# An antibody Fv against a Bacillaceae acyl carrier protein

The starting design is an antibody Fv that sits across a mostly helical face of its target, an acyl carrier protein from Bacillaceae. All structures and effects described here are computed predictions that no experiment has checked.

Target: MKIAFEIVAKHISEIAHVPIDNIKKESKFQDDLGIDSLKLVNLFIQLAEVTGVEFNRFLLAEDLKTVGGIYFAITKGEDNDNN

Starting design: VH: QVQLVESGGGVVQPGRSLRLSCAASGFTFSNYVMHWVRQAPGKGLEWVALILSDGSKQYYSDSVKGRFTISRDNSKNTLYLQLKSLRPDDTAVYYCVGFGFLDFSKPIFHWGQGTLVTVSS VL: DIQMTQSPSSLSASIGDRVTITCRASRHIDKALNWYQHKPGRAPKLLIYEASKLEAGVPSRFSGSGSGTDFTFTISSLQPEDFATYYCQQLASIRWAFGGGTKVDIK

A model of the two together, with the target as the first chain:
Amino acid sequence: MKIAFEIVAKHISEIAHVPIDNIKKESKFQDDLGIDSLKLVNLFIQLAEVTGVEFNRFLLAEDLKTVGGIYFAITKGEDNDNN
Amino acid sequence: QVQLVESGGGVVQPGRSLRLSCAASGFTFSNYVMHWVRQAPGKGLEWVALILSDGSKQYYSDSVKGRFTISRDNSKNTLYLQLKSLRPDDTAVYYCVGFGFLDFSKPIFHWGQGTLVTVSS
Amino acid sequence: DIQMTQSPSSLSASIGDRVTITCRASRHIDKALNWYQHKPGRAPKLLIYEASKLEAGVPSRFSGSGSGTDFTFTISSLQPEDFATYYCQQLASIRWAFGGGTKVDIK
């Protein structure tokens, strides 16, 4: 069973101090949440810690601009149907 | 005009303490995760510690954990490293390094020129 | 922690030669690897990021390749200014690790 989006969104809300209701998969870190690219390293380090994934999943993610892109980076290779 | 300038290095006896500073200018210091990296004479680069951009968490290499303390003062754009219980194998050039992202895709590294710490009898 | 094994530790080559340096990670790091040039009395200079991406302003004779555990750095035609020590750095973990370095001497 892969981590639920709502759990990841809660972690982002707590780490970045953004209201959880503003956090959706399509949310853009800069345009929608006010998180610029220079602050992302702090977010990724803490998010890796609380989710247990390796930091390189964020560093090498195909889409670093949206919350959904980061959610995919956290959950890639996980299989909901086989867990 | 990005600059990181380390200071506070010098010659000290084993068991003594030293405080290094790294003054930042030309970029938004409070947005960067800051690291210390050192190089002993004739050796390679060794990661020492990091501190999150807001100062809330610190991480240390096993070689310095319990003896060194990393800190920052974002109002002064300054990174610090407190070196306690110094040993001869702590002799090195110490670099401060800023780490962040550009345009949500490219990592950014800002390196200082280093400050020399020599620990000898 | 992730250990980086870099080889050779030193080499000598003539101007115009192709130079190859390798790094091996103790576990899979995907493409989370940098290459640096370090000259005495200066800060390390980033040349290659994400294993193969050239940093802005770096000459195209420098290149990198690899993914997973085995990585290669190449200087296609060695120039006099390339006399330096080269390091790989893994970024798969926030606890960075560097290779032992390769000193490149020009004959």

Binder residues are marked HC (heavy chain) or LC (light chain), and unmarked residues belong to the target. Numbering is sequential along each chain.

CDR-H1 and CDR-H2 lie along the helical stretch from Leu38 to Glu49. CDR-H3 lays three phenylalanines against a largely hydrophobic surface that includes Leu40, Val41, Phe55 and Leu64. The light chain meets Ile45, Glu54 to Asn56, and Leu60.

Each round is compared with the working design, the best so far, and replacements carry forward only where stated.

## CDR-L3 and CDR-H3

Round 1. What does LC A92S do in CDR-L3?

Prediction: Affinity is expected to stay about level, and the working design stands. LC Ser92 keeps alanine's backbone hydrogen bonds to Phe55 and Asn56 and adds bonds to Glu54 and Asn56. These may merely replace bonds to water.

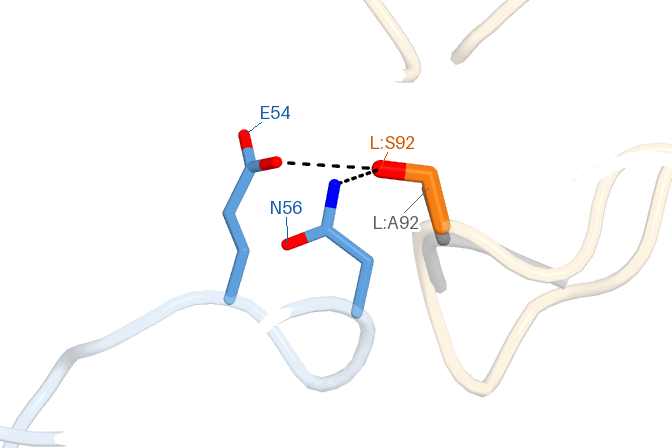
LC A92S beside Glu54 and Asn56, with the old side chain gray, the new one orange and target residues blue. The close-ups each come from a single predicted structure, whose polar contacts are dashed; some don't hold up in repeat predictions, and the text doesn't count them.

Round 2. How do HC F99Y, L102F and F104V fare with LC D30N?

Prediction: The set is expected to reduce affinity. HC Phe104 reached from Phe29 and Gln30 across to Lys65, whereas valine meets only Leu64. HC Tyr99 loses Val41, LC Asn30 loosens from Leu60, and HC Phe102 finds no lasting partner. Lost packing is a plausible cause, though no one replacement can be blamed.

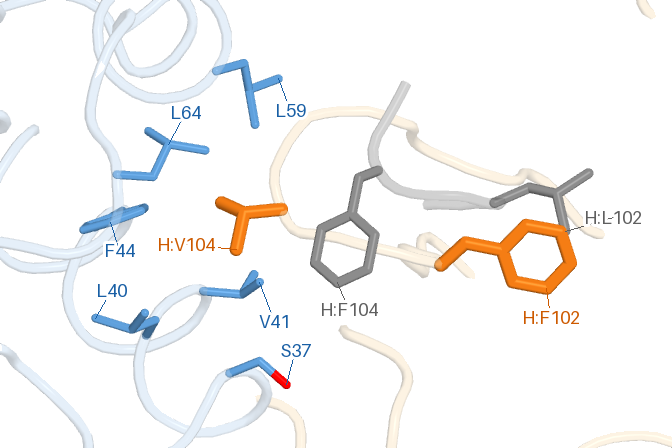
HC F104V and L102F near Leu40, Val41 and Leu64, with the old binder overlaid on the new pose.

Round 3. What follows from HC G100S in CDR-H3?

Prediction: This replacement is expected to enhance affinity, and it enters the working design. Glycine only grazed Leu38 and Val41. Serine rests against Leu38 and hydrogen-bonds to its backbone, so a small hydroxyl seems to supply a polar partner without crowding the helix.

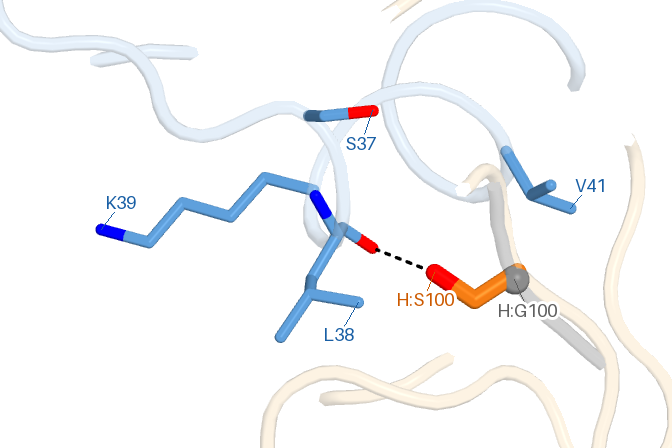
HC G100S beside Ser37, Leu38, Lys39 and Val41.

Round 4. What about HC L52R, F99Y and F101D with LC I29L?

Prediction: Affinity is expected to fall sharply. The variant has no reliable modelled placement, so its contacts cannot be read. Previously HC Leu52 lay against Ile45 and Gln46, HC Phe99 against Val41 and Phe55, and HC Phe101 among Val41, Phe44, Leu59 and Leu64, while LC Ile29 was peripheral. Bringing charges to such nonpolar surroundings could be costly.

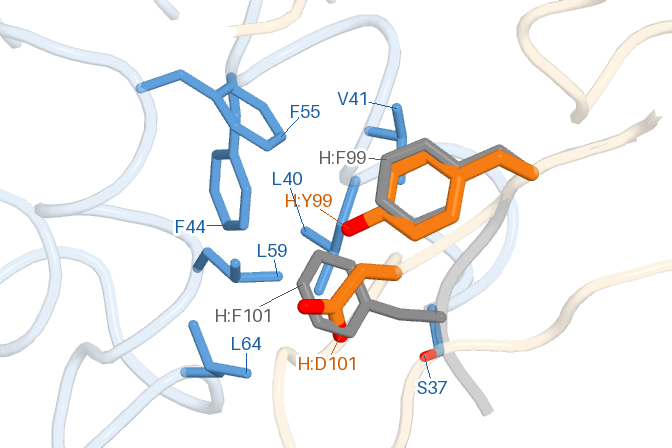
HC F101D and F99Y near Val41, Phe44 and Phe55, with the variant overlaid on the earlier pose.

## Around Asn42 and Asn56

Round 5. How does HC S53L play out in CDR-H2?

Prediction: It is expected to reduce affinity greatly. Serine bonded to Asn42 through both backbone and side chain. Leucine keeps the backbone bond and touches Leu38, but has no hydroxyl, and HC Val33 loses Val41 and Asn42. The site appears to suit a small polar group.

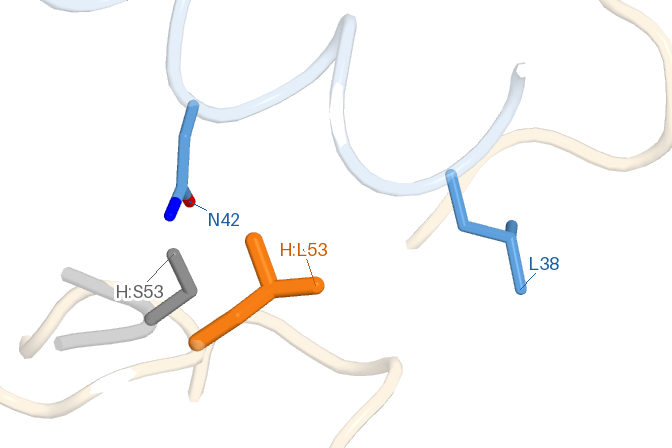
HC S53L beside Leu38 and Asn42.

Round 6. What happens with HC V33P and LC A92Q?

Prediction: Together they are expected to reduce affinity. Proline in CDR-H1 keeps valine's contacts with Val41, Asn42 and Ile45, and glutamine adds hydrogen bonds to Glu54 and Asn56. The contacts do not account for the decline.

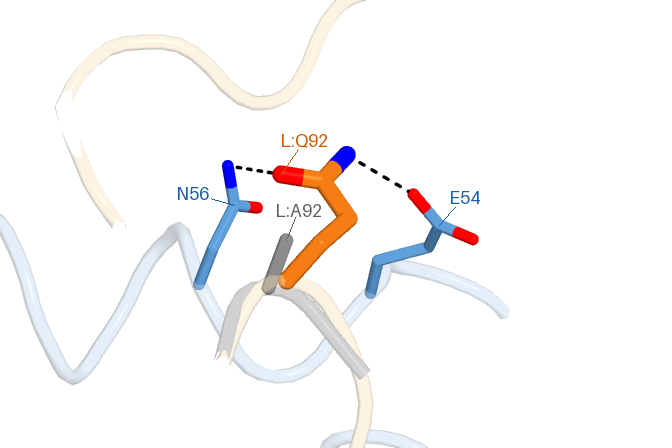
LC A92Q beside Glu54 and Asn56.

Round 7. How do HC F101M, L102E and S105K combine with LC A92G?

Prediction: The combination is expected to enhance affinity, and all four join the working design. HC Met101 gives up the ring's contacts with Phe44 and Leu59, but gains Leu40 and a backbone bond to Leu38. LC Gly92 keeps its backbone bond to Asn56, and LC Ile29 gains one. HC positions 102 and 105 remain marginal. Flexibility may let the backbones fit more closely, but the credit cannot be divided.

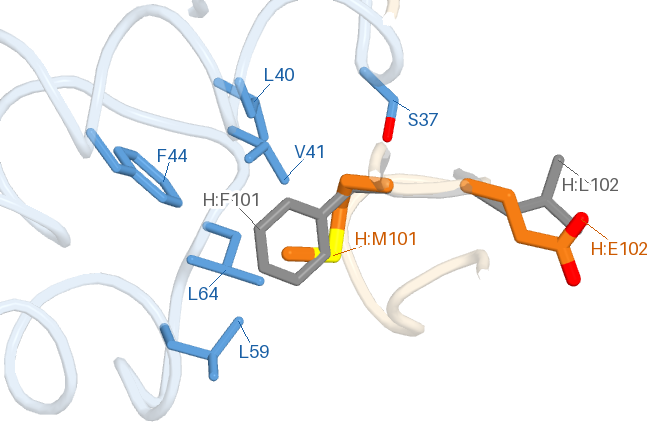
HC F101M and L102E near Ser37, Leu40, Val41 and Leu64.

Round 8. What comes of HC S53N with HC I108P?

Prediction: A steep loss of affinity is expected. Asparagine, although polar, makes neither of serine's bonds to Asn42. Proline drops a faint contact with Leu38, and HC Ser100 loses its bond there. The longer side chain may fit poorly, or proline may distort CDR-H3.

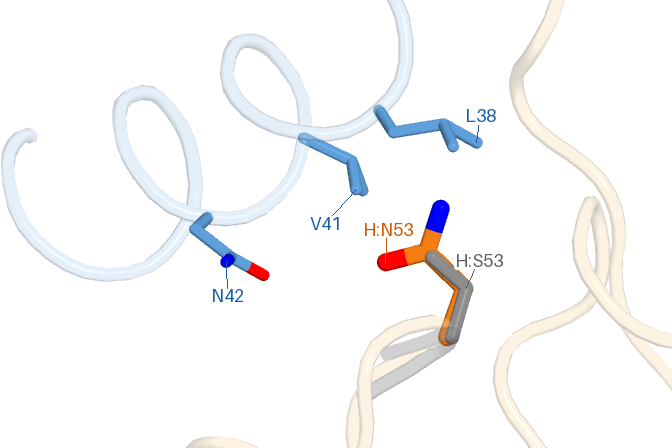
HC S53N near Leu38, Val41 and Asn42, with the old binder overlaid on the new pose.

## CDR-H3 and its neighbors

Round 9. What is the effect of HC F99P?

Prediction: This is expected to reduce affinity severely. Phenylalanine bridged Val41 and Phe55, while proline holds neither. The binder shifts, and HC Val33 and HC Ser53 lose packing on Asn42. Both the missing ring and the constrained backbone could contribute.

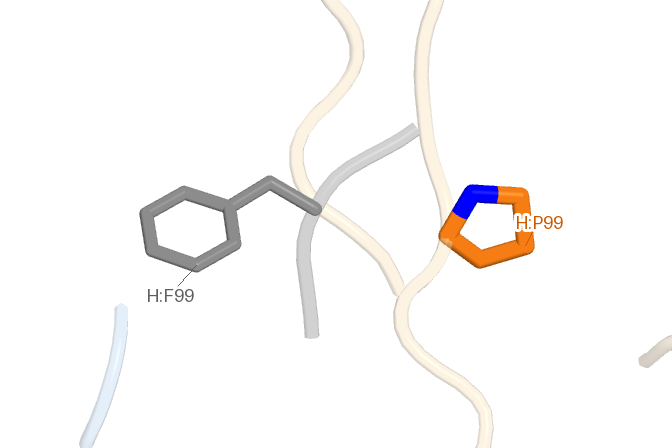
HC F99P, with the old binder overlaid on the new pose and no target residue near enough to draw.

Round 10. What do HC Y59I, D103N, F104Y and I108K do together?

Prediction: Lower affinity is expected. HC Tyr104 preserves phenylalanine's packing and adds bonds to the backbone of Ile35 and Ser37. HC Asn103 keeps its backbone bond to Ser37, and HC Lys108 leaves Leu38. The clearest loss is HC Tyr59's hydrogen bond to Glu49, which isoleucine cannot make and which may outweigh the gains.

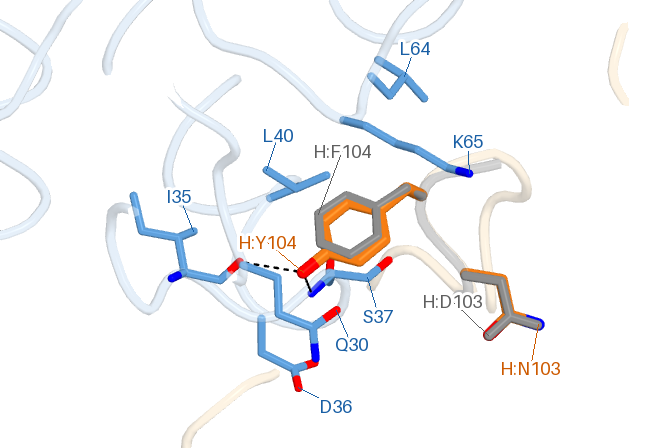
HC F104Y and D103N near Ile35, Asp36, Ser37 and Leu64.

Round 11. How does HC F104D fare with LC S93A?

Prediction: The pair is expected to reduce affinity substantially. Aspartate retains none of the ring's broad contact, while LC position 93 only brushes Phe55 either way. A short acid probably suits neither Leu40 and Leu64 nor the like-charged Asp36.

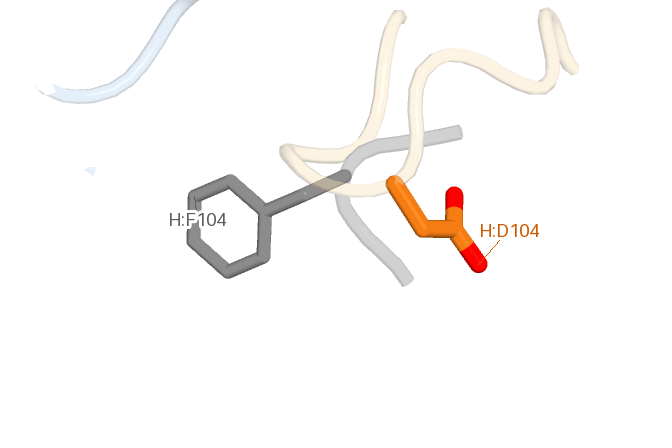
HC F104D, with the old binder overlaid on the new pose and no target residue within drawing range.

## Ile45 to Phe55

Round 12. What does LC I94L change in CDR-L3?

Prediction: Affinity is expected to drop steeply. Both isomers touch Ile45 and Phe55, but with leucine, LC Gly92 loses its backbone bond to Asn56 and HC Met101 loses Leu40. Isoleucine's branch near the backbone may help position the loop.

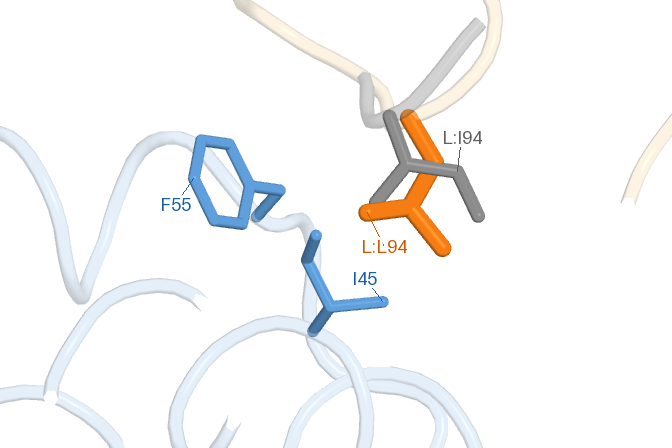
LC I94L beside Ile45 and Phe55.

Round 13. What results from HC K57F in CDR-H2?

Prediction: A large reduction in affinity is expected. Phenylalanine trades lysine's salt bridge with Glu49 for packing on Gln46, and HC Tyr59 also loses its bond to Glu49. That acid seems to need polar partners.

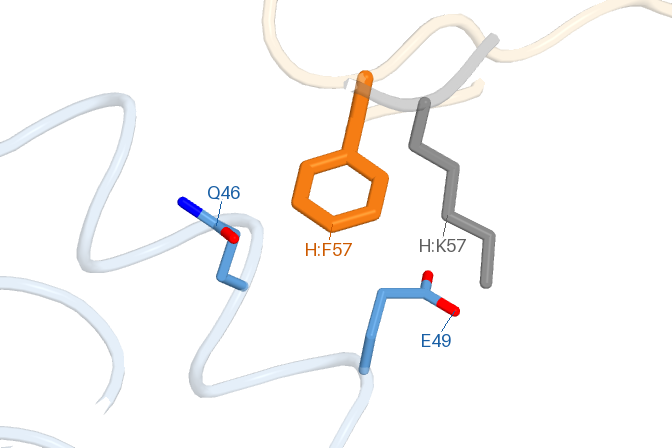
HC K57F beside Gln46 and Glu49.

Round 14. What about LC R27P and I29W in CDR-L1?

Prediction: They are expected to reduce affinity greatly. Proline removes arginine's salt bridge with Glu54. Tryptophan keeps the backbone bond to Asn56 and leans on Glu54, probably a poor substitute for an opposite charge. HC Met101 also loses its bond to Ser37.

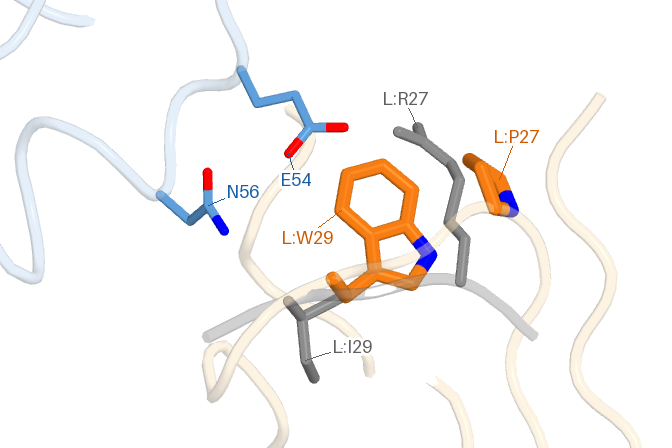
LC I29W and R27P near Glu54 and Asn56.

Round 15. How do HC V33L and LC I94A turn out?

Prediction: Much weaker affinity is expected. HC Leu33 keeps Val41 and Ile45 but loses Asn42, and LC Ala94 keeps Ile45 but falls short of Phe55. HC Met101 slips from Leu40 and Leu64. Side-chain size may be closely constrained around Ile45.

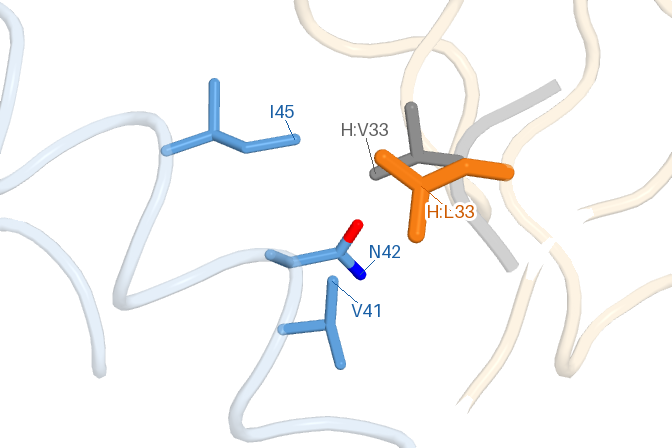
HC V33L beside Val41, Asn42 and Ile45.

## Asp36 and Asn56

Round 16. What follows from HC N31K with HC L52I?

Prediction: The pair is expected to enhance affinity and is adopted into the working design. Lysine in CDR-H1 keeps asparagine's contacts with Leu38 and Lys39 and adds a salt bridge to Asp36. Isoleucine keeps Gln46 but releases Ile45. The charge pair is the likelier source of the gain, though neither replacement is tried alone.

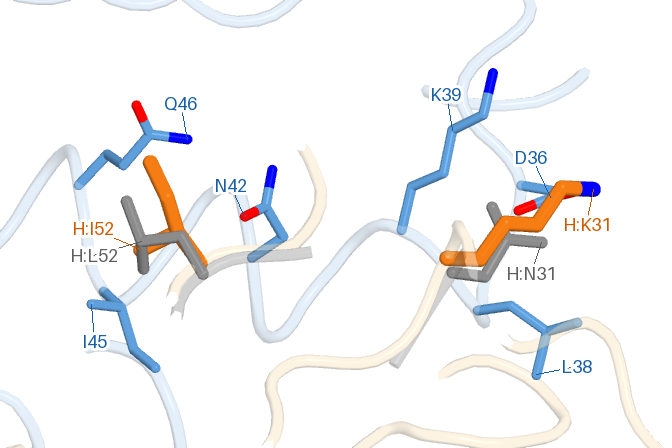
HC N31K and L52I near Asp36, Leu38, Lys39, Ile45 and Gln46.

Round 17. What does LC G92H do?

Prediction: It is expected to reduce affinity. Histidine touches Glu54 and adds a hydrogen bond to Asn56, but glycine's backbone bond to Phe55 disappears. Backbone pairing may matter more here than side-chain contact.

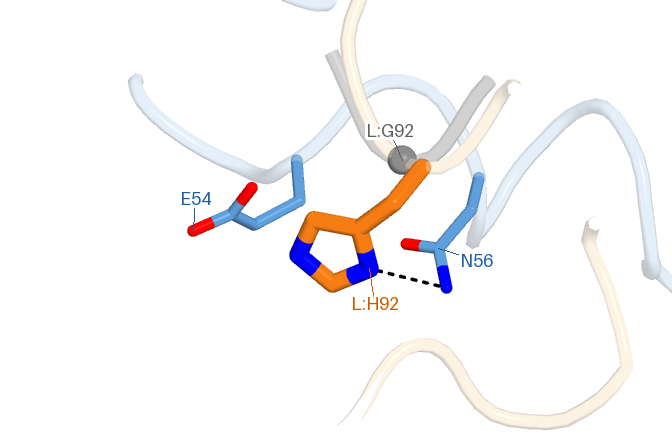
LC G92H beside Glu54 and Asn56.

## The resulting design

The best design is that of round 16, carrying HC N31K, L52I, G100S, F101M, L102E and S105K with LC A92G. Its interface is modelled with confidence, and its predicted affinity is far above that of the start.

Final design: VH: QVQLVESGGGVVQPGRSLRLSCAASGFTFSKYVMHWVRQAPGKGLEWVALIISDGSKQYYSDSVKGRFTISRDNSKNTLYLQLKSLRPDDTAVYYCVGFSMEDFKKPIFHWGQGTLVTVSS VL: DIQMTQSPSSLSASIGDRVTITCRASRHIDKALNWYQHKPGRAPKLLIYEASKLEAGVPSRFSGSGSGTDFTFTISSLQPEDFATYYCQQLGSIRWAFGGGTKVDIK

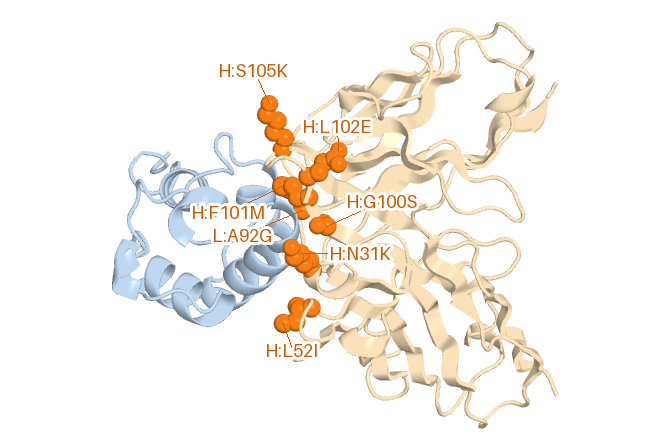
The whole final complex, with the target pale blue, the binder pale orange and side chains that differ from the start as orange spheres.

## What this target wants

The predictions favor a closely fitted hydrophobic center: HC Phe99 across Val41 and Phe55, HC Phe104 over Leu40 and Leu64, and LC Ile94 against Ile45 and Phe55. HC Val33 and HC Met101 complete it, though their support comes only from grouped replacements.

They favor small residues where hydrogen bonds form at close range: HC Ser53 at Asn42, HC Ser100 at the Leu38 backbone, and glycine, alanine or serine at LC position 92.

Around the rim, they favor positive or hydrogen-bonding partners for the target's acids: HC Lys31 for Asp36, LC Arg27 for Glu54, and HC Lys57 and HC Tyr59 for Glu49. HC Lys57's salt bridge is not seen in the final model, however, and HC Tyr59 there only rests against Glu49.

They weigh against acids in place of the CDR-H3 rings, larger residues at HC position 53, and proline at HC position 99. Even exchanging isoleucine for leucine can be costly, and extra hydrogen bonds alone do not ensure better predicted affinity.